A site that combines exposed hydrophobic side chains, accessible backbone groups and scattered charges poses a mixed chemical problem: a binder has to cover the greasy surface without burying polar groups that lack a partner. The site here belongs to V-type ATP synthase subunit F from unclassified Candidatus Bathyarchaeota, and the binder is an 87-residue miniprotein with three helices.

Target sequence: MLKAYVIGNKDLVLSFKLIGIPGLSVSNKEEALIALNRIIETKEAEMIFISEDLSTLIENELDAVRLKNTGFLIVEVPGRSEVKGELPSVQKLIQKILKVRV

Starting binder: MKASRLRRWLRRVKREIKDFLERRGGGSDDDVDEAVKLAEDILAAFIRAVKKETSDEDEEEEEKAYLLVILLIIKTIVVLVEILVKS

Co-folded model of the target and the binder:
């Protein structure tokens, strides 16, 4: 079974939790590298989603993973720190648009 | 955030998925194209729904809707990649 993980700020991690994807909340380059290396070492996820802003900071390390580690899919996620903590209202909007009957 | 940005993002995602499957030695271009086509259809349907339900003057609500479509597309991609890897 392929597992997915997100690396990003608190708002991004919360948003991914809505769709069943766990994550690590990080705030800087060093924390992002620690999270990335942990996932790779433990193989706790094969699909790694990372915010564009963090991806830019660790671009070289992500490229190295892509070249050396064939078992990982790394996908940048658009959106940035400008998502102003309005993600709880985003939850309600998702429910309205999808008309989810769960 | 605008529809063109989301379309560029989806094109990058397609490239990442193709590269990943190629590195694993699995999947075909047809399988990836089919999966991405589904994601593109979801995006197009969602953009039409957002434009119908919001006016141009509701820029903030449009931004929230585009963030939602990103999450929906990501969920779809996770499911489809899992299927493609297992097949």
């Amino acid at each position: 079974m392929l597992k997915a993980y997100v690396i990003g700020n608190k708002d991004l991690v919360l948003s991914f939790k809505l769709i069943g994807i766990p994550g690590l909340s990080v705030s800087n380059k060093e924390e992002a590298l620690i999270a990335l290396n942990r996932i790779i070492e433990t193989k706790e996820a094969e699909m790694i989603f990372i915010s564009e802003d963090l991806s830019t900071l660790i671009e070289n390390e992500l490229d190295a993973v892509r070249l050396k580690n064939t078992g990982f899919l790394i996908v940048e996620v658009p959106g940035r720190s400008e998502v102003k903590g309005e993600l709880p209202s985003v939850q309600k909007l998702i429910q309205k648009i999808l008309k989810v009957r769960v | 955030m605008k529809a063109s940005r989301l379309r560029r993002w989806l094109r990058r995602v397609k490239r990442e998925i193709k590269d990943f499957l190629e590195r694993r030695g699995g999947g075909s271009d047809d399988d990836v194209d089919e999966a991405v086509k589904l994601a593109e259809d979801i995006l197009a349907a969602f953009i039409r729904a957002v434009k119908k339900e919001t006016s141009d003057e509701d820029e903030e609500e449009e931004e929230k809707a585009y963030l939602l479509v990103i999450l929906l597309i990501i969920k779809t991609i996770v499911v489809l990649v899992e299927i493609l890897v297992k097949s």

Every structure and every verdict on binding comes from a computed model of the interface, not from measurement. Each candidate is built on the running best and compared with it. Residues belong to the binder unless identified as the target's.

## Candidate 1: S4M, R23K, L67M, E82D

In helix 1, Ser4 has no steady contact, while Arg23 rests on target Thr70 and hydrogen-bonds to the backbone of target Phe72. In helix 3, Leu67 meets target Val83, and Glu82 grazes target Met1 and Leu2. The set is predicted to stabilize the complex and becomes the running best.

Lys23 keeps target Thr70 but bonds to the backbone of target Arg66. Met4 stays free, and Met67 only brushes target Leu12. Asp82 lies against target Met1 and bonds to the backbone of target Leu2. Its shorter chain may position the carboxylate better, though no substitution is tested alone.

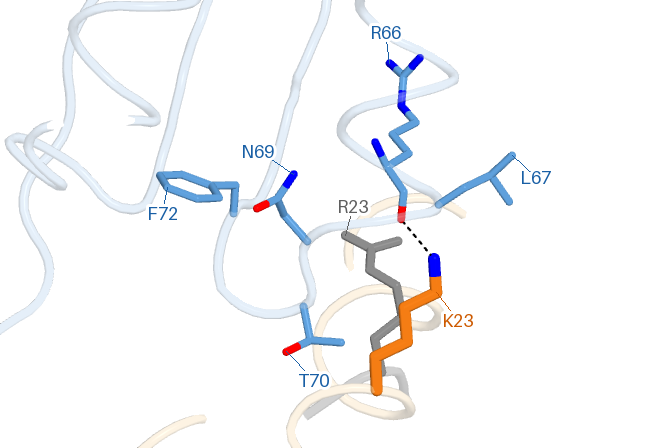
R23K near target Arg66, Thr70 and Phe72, with the old side chain gray, the new one orange and target residues blue. Each close-up shows one of several predicted models, with close polar atoms joined by dashes; some don't hold up in repeat predictions, and the text doesn't count them.

## Candidate 2: W9K, R12I, K75V, K86L

Trp9 covers target Pro78 and bonds to the backbone of target Glu76, while Lys75 both contacts target Ile19 and bonds to its backbone. Arg12 grazes target Glu52 and Glu76, and Lys86 grazes target Met1. Strong destabilization is predicted, and the candidate is dropped. No reliable bound arrangement emerges, so lost backbone hydrogen bonds are only a plausible cause.

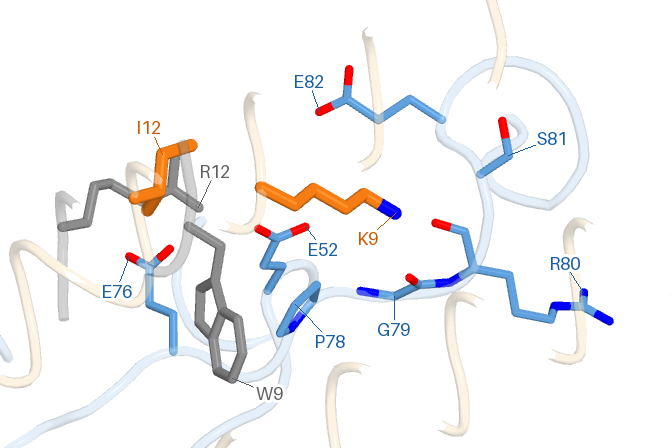
W9K and R12I laid onto the earlier pose, near target Glu52, Glu76 and Pro78.

## Candidate 3: R12H, F20M, L71M, K75H

Phe20 lies across target Gly71, Phe72 and Leu73, and Leu71 against target Ser15, Phe16 and Ile19. Lys75 also holds target Ile19, while Arg12 makes only glancing contact. These substitutions are predicted to destabilize the complex greatly and are not kept. The binder cannot be placed with confidence; flexible methionines may be poor replacements for a flat ring and a compact leucine.

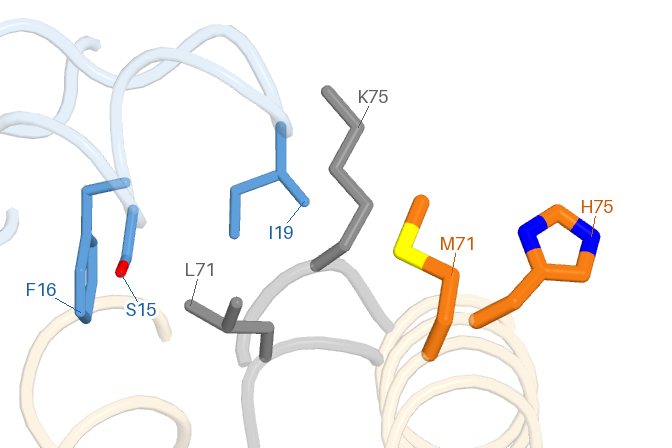
L71M and K75H laid onto the earlier pose, beside target Ser15, Phe16 and Ile19.

## Candidate 4: V85A

Val85, near the end of helix 3, sits against target Leu2. Predicted stability is essentially unchanged, and the running best keeps valine. Ala85 hardly reaches target Leu2, while Glu53 gains contact with target Lys96. Either the valine contributes little or the new contact offsets its loss.

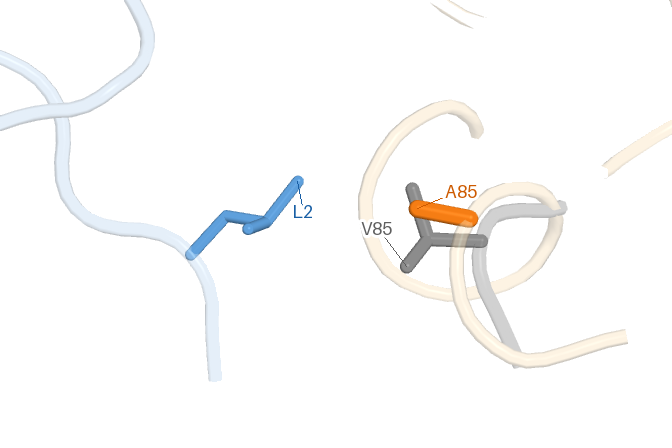
V85A beside target Leu2, with the old binder laid onto the new pose.

## Candidate 5: L6V, R12N, F20Y, V85L

Leu6 skims target Pro78, and Arg12 skims target Glu52 and Glu76. Phe20 covers target Gly71 through Leu73, and Val85 meets target Leu2. The combination is predicted to destabilize the complex and is set aside.

Tyr20 retains the ring's partners, but Val6 and Asn12 lose touch. Leu85 only grazes target Leu2, which Val81 and Asp82 now pack against. Several small losses may add up.

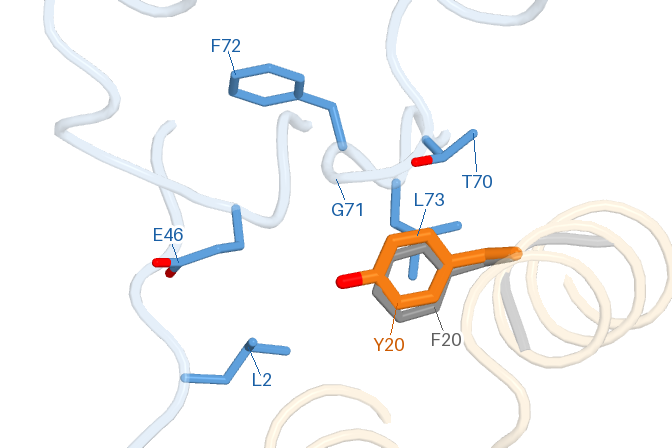
F20Y beside target Gly71, Phe72 and Leu73, with the old binder laid onto the new pose.

## Candidate 6: R5S, L6A, E59Y, D82F

Arg5 forms a salt bridge with target Glu52, Leu6 brushes target Pro78, and Glu59 has no steady partner. Asp82 engages target Met1 and the backbone of target Leu2. The prediction is a large destabilization, so the running best stands. No trustworthy pose is available, but serine cannot form the salt bridge and a phenyl ring cannot replace the hydrogen bond, either of which could matter.

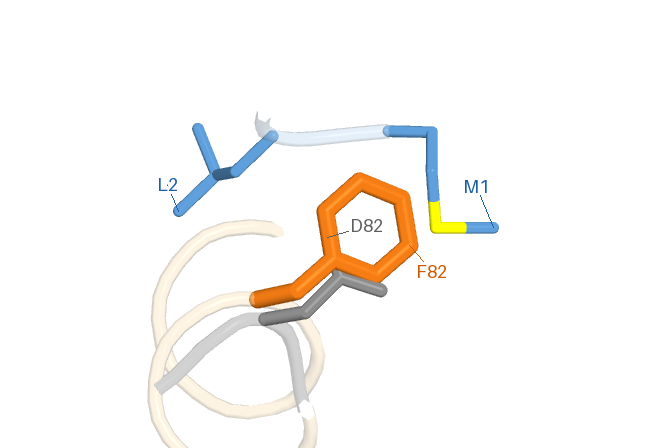
D82F laid onto the earlier pose, near target Met1 and Leu2.

## Candidate 7: K2N, E16L, E22R

Glu16, in helix 1, lies against target Arg66 and forms a salt bridge with it. Lys2 and Glu22 make no lasting contact. Together the substitutions are predicted to stabilize the complex, and all are carried forward.

The pose shifts and Leu16 settles on target Val75, while Asn2 and Arg22 remain unengaged. Burying hydrophobic surface may be worth more here than an ion pair that competes with water, although the other substitutions could contribute indirectly.

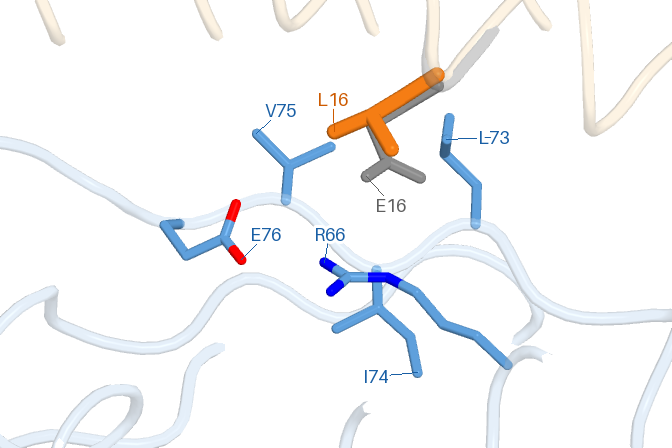
E16L near target Arg66 and Val75, with the old binder laid onto the new pose.

## Candidate 8: R5K, W9Y, R48A

Arg5 pairs with target Glu52, Trp9 engages target Glu76 and Pro78, and Arg48 in helix 2 has no steady contact. This set is predicted to destabilize the complex sharply and is discarded.

Tyr9 preserves both the backbone bond to target Glu76 and the contact with target Pro78, but Lys5 loses the salt bridge. Arginine's reach or tryptophan's broader ring may supply something their chemical relatives cannot.

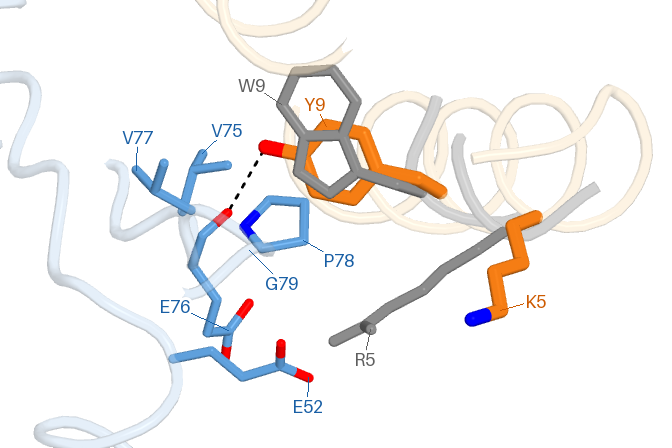
W9Y and R5K near target Glu52, Glu76 and Pro78.

## Candidate 9: E60R, E63D, M67Q, L71N

Along helix 3, Glu60 and Met67 lack steady partners, Glu63 touches target Arg80, and Leu71 covers target Ser15, Phe16 and Ile19. Destabilization is predicted, and nothing is kept.

Asp63 forms a salt bridge with target Arg80, Gln67 reaches target Val83, and further contacts appear elsewhere. Asn71 bonds to target Ser15 and keeps target Phe16 but loses target Ile19. The cost of placing an amide on a hydrophobic patch may outweigh the gains.

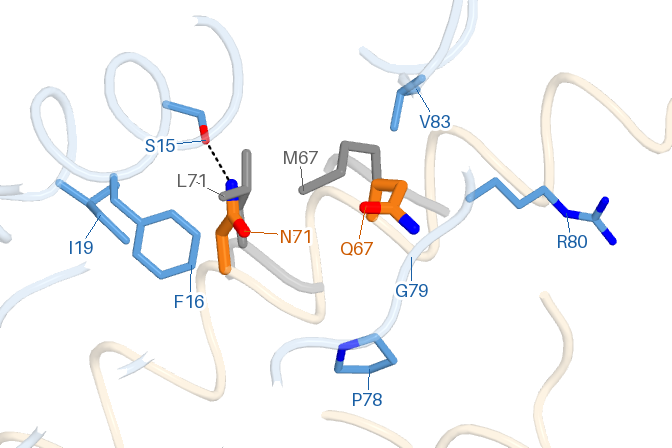
L71N and M67Q near target Ser15, Phe16, Ile19 and Val83.

## Candidate 10: M1S

The binder's Met1 sits in the terminal loop without a steady target contact. Serine is predicted to leave stability about the same, and methionine stays. Ser1 is equally unengaged, which fits the neutral result. Glu63 comes near the like-charged target Glu82, apparently at little cost.

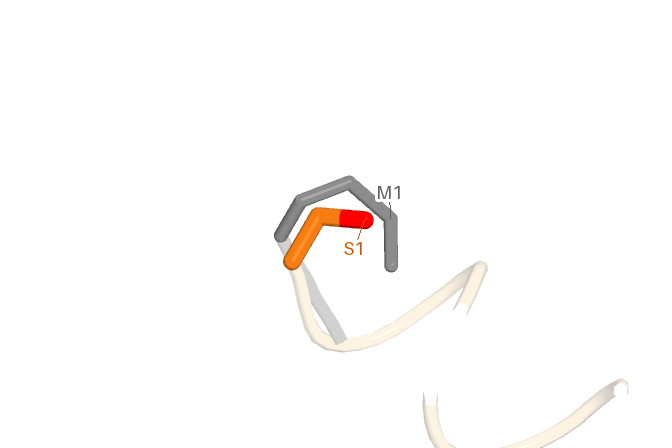
M1S with the old binder laid onto the new pose and no target residue close enough to draw.

## Candidate 11: F20Q, F46M, V81Y

Phe20 spans target Gly71 through Leu73, Val81 meets target Met47 and Leu73, and Phe46 has no steady partner. The candidate is predicted to destabilize the complex severely and goes no further. Its placement is too uncertain to assign contacts. A polar glutamine and a bulky tyrosine might both disturb the packing around target Leu73.

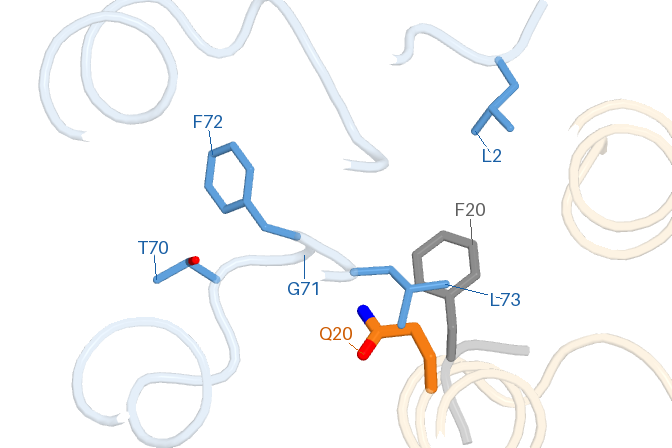
F20Q near target Gly71, Phe72 and Leu73.

## Candidate 12: F46L

Phe46, in helix 2, touches target Ile97 in the starting design but has no steady contact in the running best. Leucine is predicted to stabilize the complex and is carried forward.

Leu46 rests against target Ile97. As the only substitution, it earns the credit, probably because it fits beside the target's aliphatic side chain better than a rigid ring does.

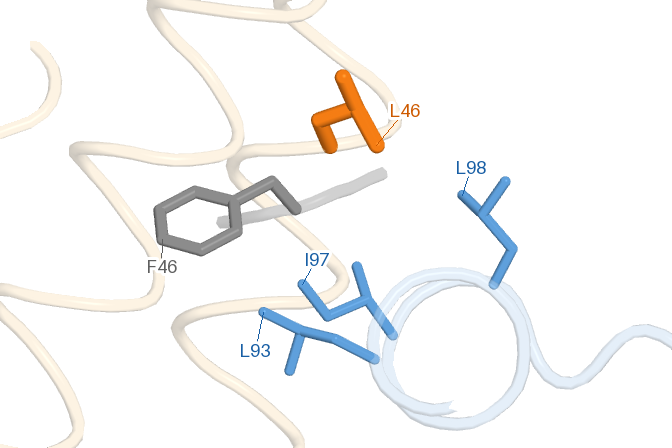
F46L near target Leu93, Ile97 and Leu98.

## Candidate 13: R12Q, E61D, L68I, V78A

Arg12 now forms a salt bridge with target Glu76, close to the like-charged target Arg66. Glu61 is free, Leu68 meets target Leu93, and Val78 covers target Met47 and Phe49. A large predicted destabilization leaves the running best in place.

The pose shifts, Gln12 disengages and Ala78 loses target Phe49. Leu16 also leaves target Val75, and Leu72 leaves target Ile94. Ile68 adds target Ile94 and Asp61 grazes target Leu93, but such gains seem too small to compensate.

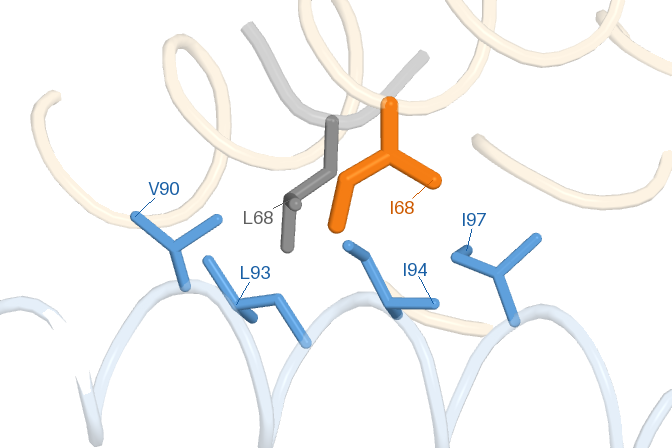
L68I among target Val90, Leu93, Ile94 and Ile97.

## Candidate 14: L16Y, F20L, V50T

Leu16 lies against target Arg66 and Val75, Phe20 covers target Gly71 through Leu73, and Val50 has no steady contact. The substitutions are predicted to destabilize the complex strongly and are dropped.

In a shifted pose, Tyr16 adds a hydrogen bond to target Glu76 and Thr50 stays free. Leu20 retains only target Gly71, and Val81 loses target Leu73, although Ile17 picks it up. Poorer coverage of this patch is a plausible cause.

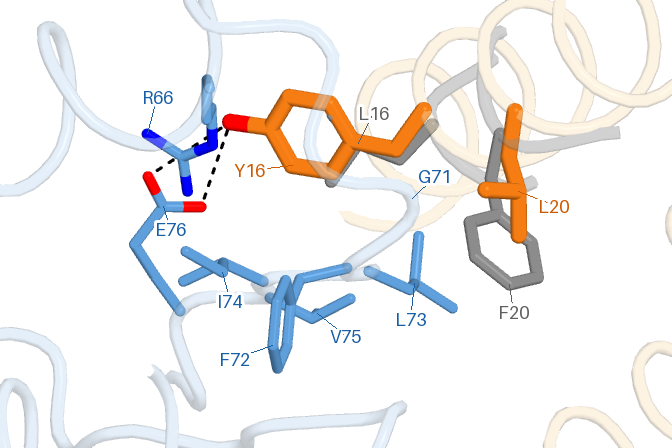
L16Y and F20L near target Arg66, Gly71, Leu73, Val75 and Glu76.

## Candidate 15: L46V, L68I, K75Y

Leu46 meets target Ile97, Leu68 meets target Leu93, and Lys75 holds target Ile19 by packing and a backbone bond. Here the model predicts marked destabilization, and the running best is retained.

Val46 and Ile68 lose their partners, Tyr75 merely brushes target Ile19, and Leu72 parts from target Ile94. The damage may come from several positions at once.

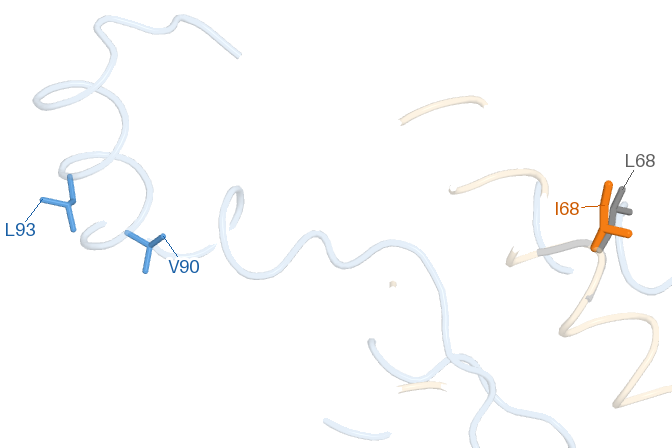
L68I near target Val90 and Leu93.

## Candidate 16: R12N, K23W, I74Y

Arg12 pairs with target Glu76, and Lys23 engages target Arg66 and Thr70. Ile74 nestles among target Phe16, Ile19, Phe49 and Val77. The set is predicted to destabilize the complex greatly and is not adopted. No dependable pose results. Tyrosine may be too large and polar for the pocket around Ile74, but the helix 1 substitutions could also be responsible.

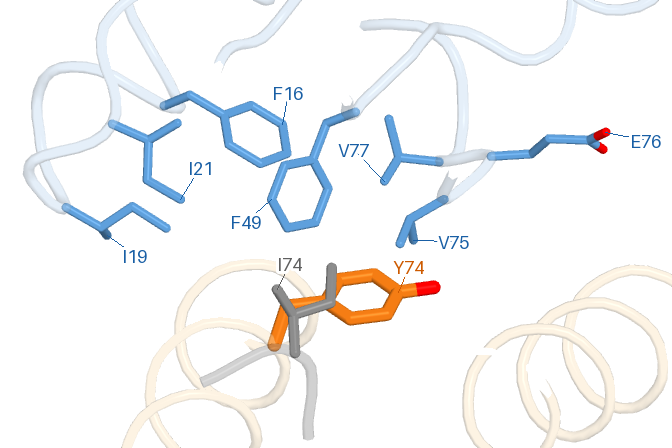
I74Y among target Phe16, Ile19, Phe49 and Val77.

## Candidate 17: L46I

Leu46, which rests on target Ile97, is exchanged for its isomer. This alone is predicted to destabilize the complex strongly, so leucine stays.

Ile46 still touches target Ile97, so the local contact does not explain the result. Elsewhere, Leu72, Lys75 and Val81 lose their packing against target Ile94, Ile19 and Leu73, respectively. Branching at the beta carbon, next to the backbone, may alter how helix 2 supports helix 3.

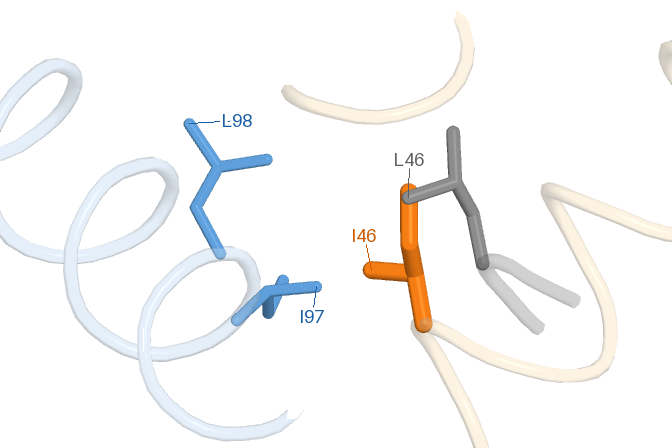
L46I beside target Ile97 and Leu98.

## Candidate 18: L16N, L68I, L71Q

Leu16 contacts target Arg66 and Val75, Leu68 contacts target Leu93, and Leu71 covers target Ser15, Phe16 and Ile19. Severe destabilization is predicted, and the candidate is discarded.

Asn16 trades its packing for a bond to the backbone of target Ile74, and Ile68 adds target Val90 and Ile97. Gln71 and the binder's Ile74 both lose target Ile19, while Leu72 loses target Ile94. The amides probably give up more in hydrophobic burial than hydrogen bonding returns.

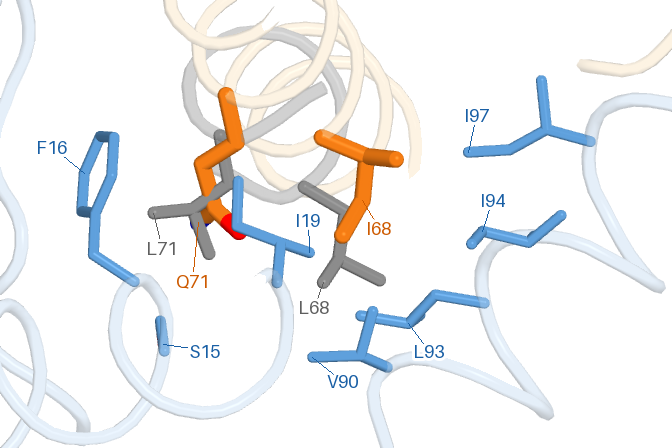
L71Q and L68I near target Ser15, Phe16, Ile19, Val90, Leu93 and Ile97.

## The resulting design and what the site favors

Candidate 12 is the overall best, with a complex predicted to be far more stable than the starting one. It carries K2N, S4M, E16L, E22R, R23K, F46L, L67M and E82D.

Final binder: MNAMRLRRWLRRVKRLIKDFLRKRGGGSDDDVDEAVKLAEDILAALIRAVKKETSDEDEEEEEKAYMLVILLIIKTIVVLVDILVKS

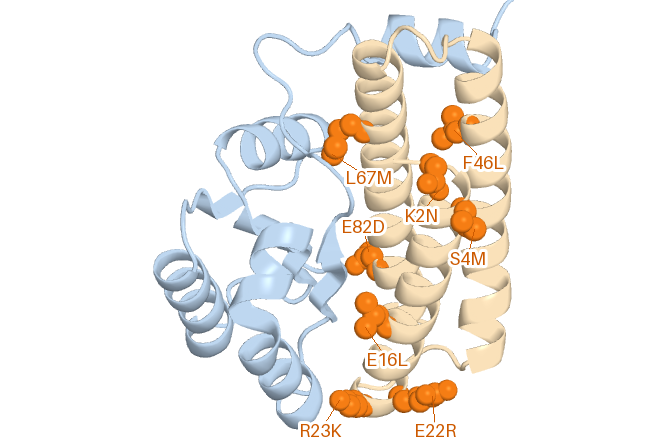
The final complex, with the target pale blue, the binder pale orange and side chains that differ from the start as orange spheres.

The predictions favor an aliphatic face on helix 3, with Leu71, Ile74, Val78 and Val81 covering target Phe16, Ile19, Met47, Phe49 and Leu73. Helix 1 extends it with Trp9 on target Pro78, Leu16 on target Val75 and an aromatic ring at position 20. Leucines at 46, 68 and 72 meet the target helix bearing Leu93, Ile94 and Ile97. The clearest preference is at position 46, where leucine outperforms both phenylalanine and isoleucine; most others are inferred from grouped substitutions.

Around this core, the favored designs keep salt bridges from Arg5 and Arg12 to target Glu52 and Glu76, and hydrogen bonds from Trp9, Lys23, Lys75 and Asp82 to the target backbone. Serine at position 1 and alanine at 85 are tolerated. The predictions argue against beta-branching at 46 and, less directly, against amides at 16, 20 or 71 and bulky rings at 74, 81 or 82. They give little support to trading hydrophobic fit for an extra hydrogen bond.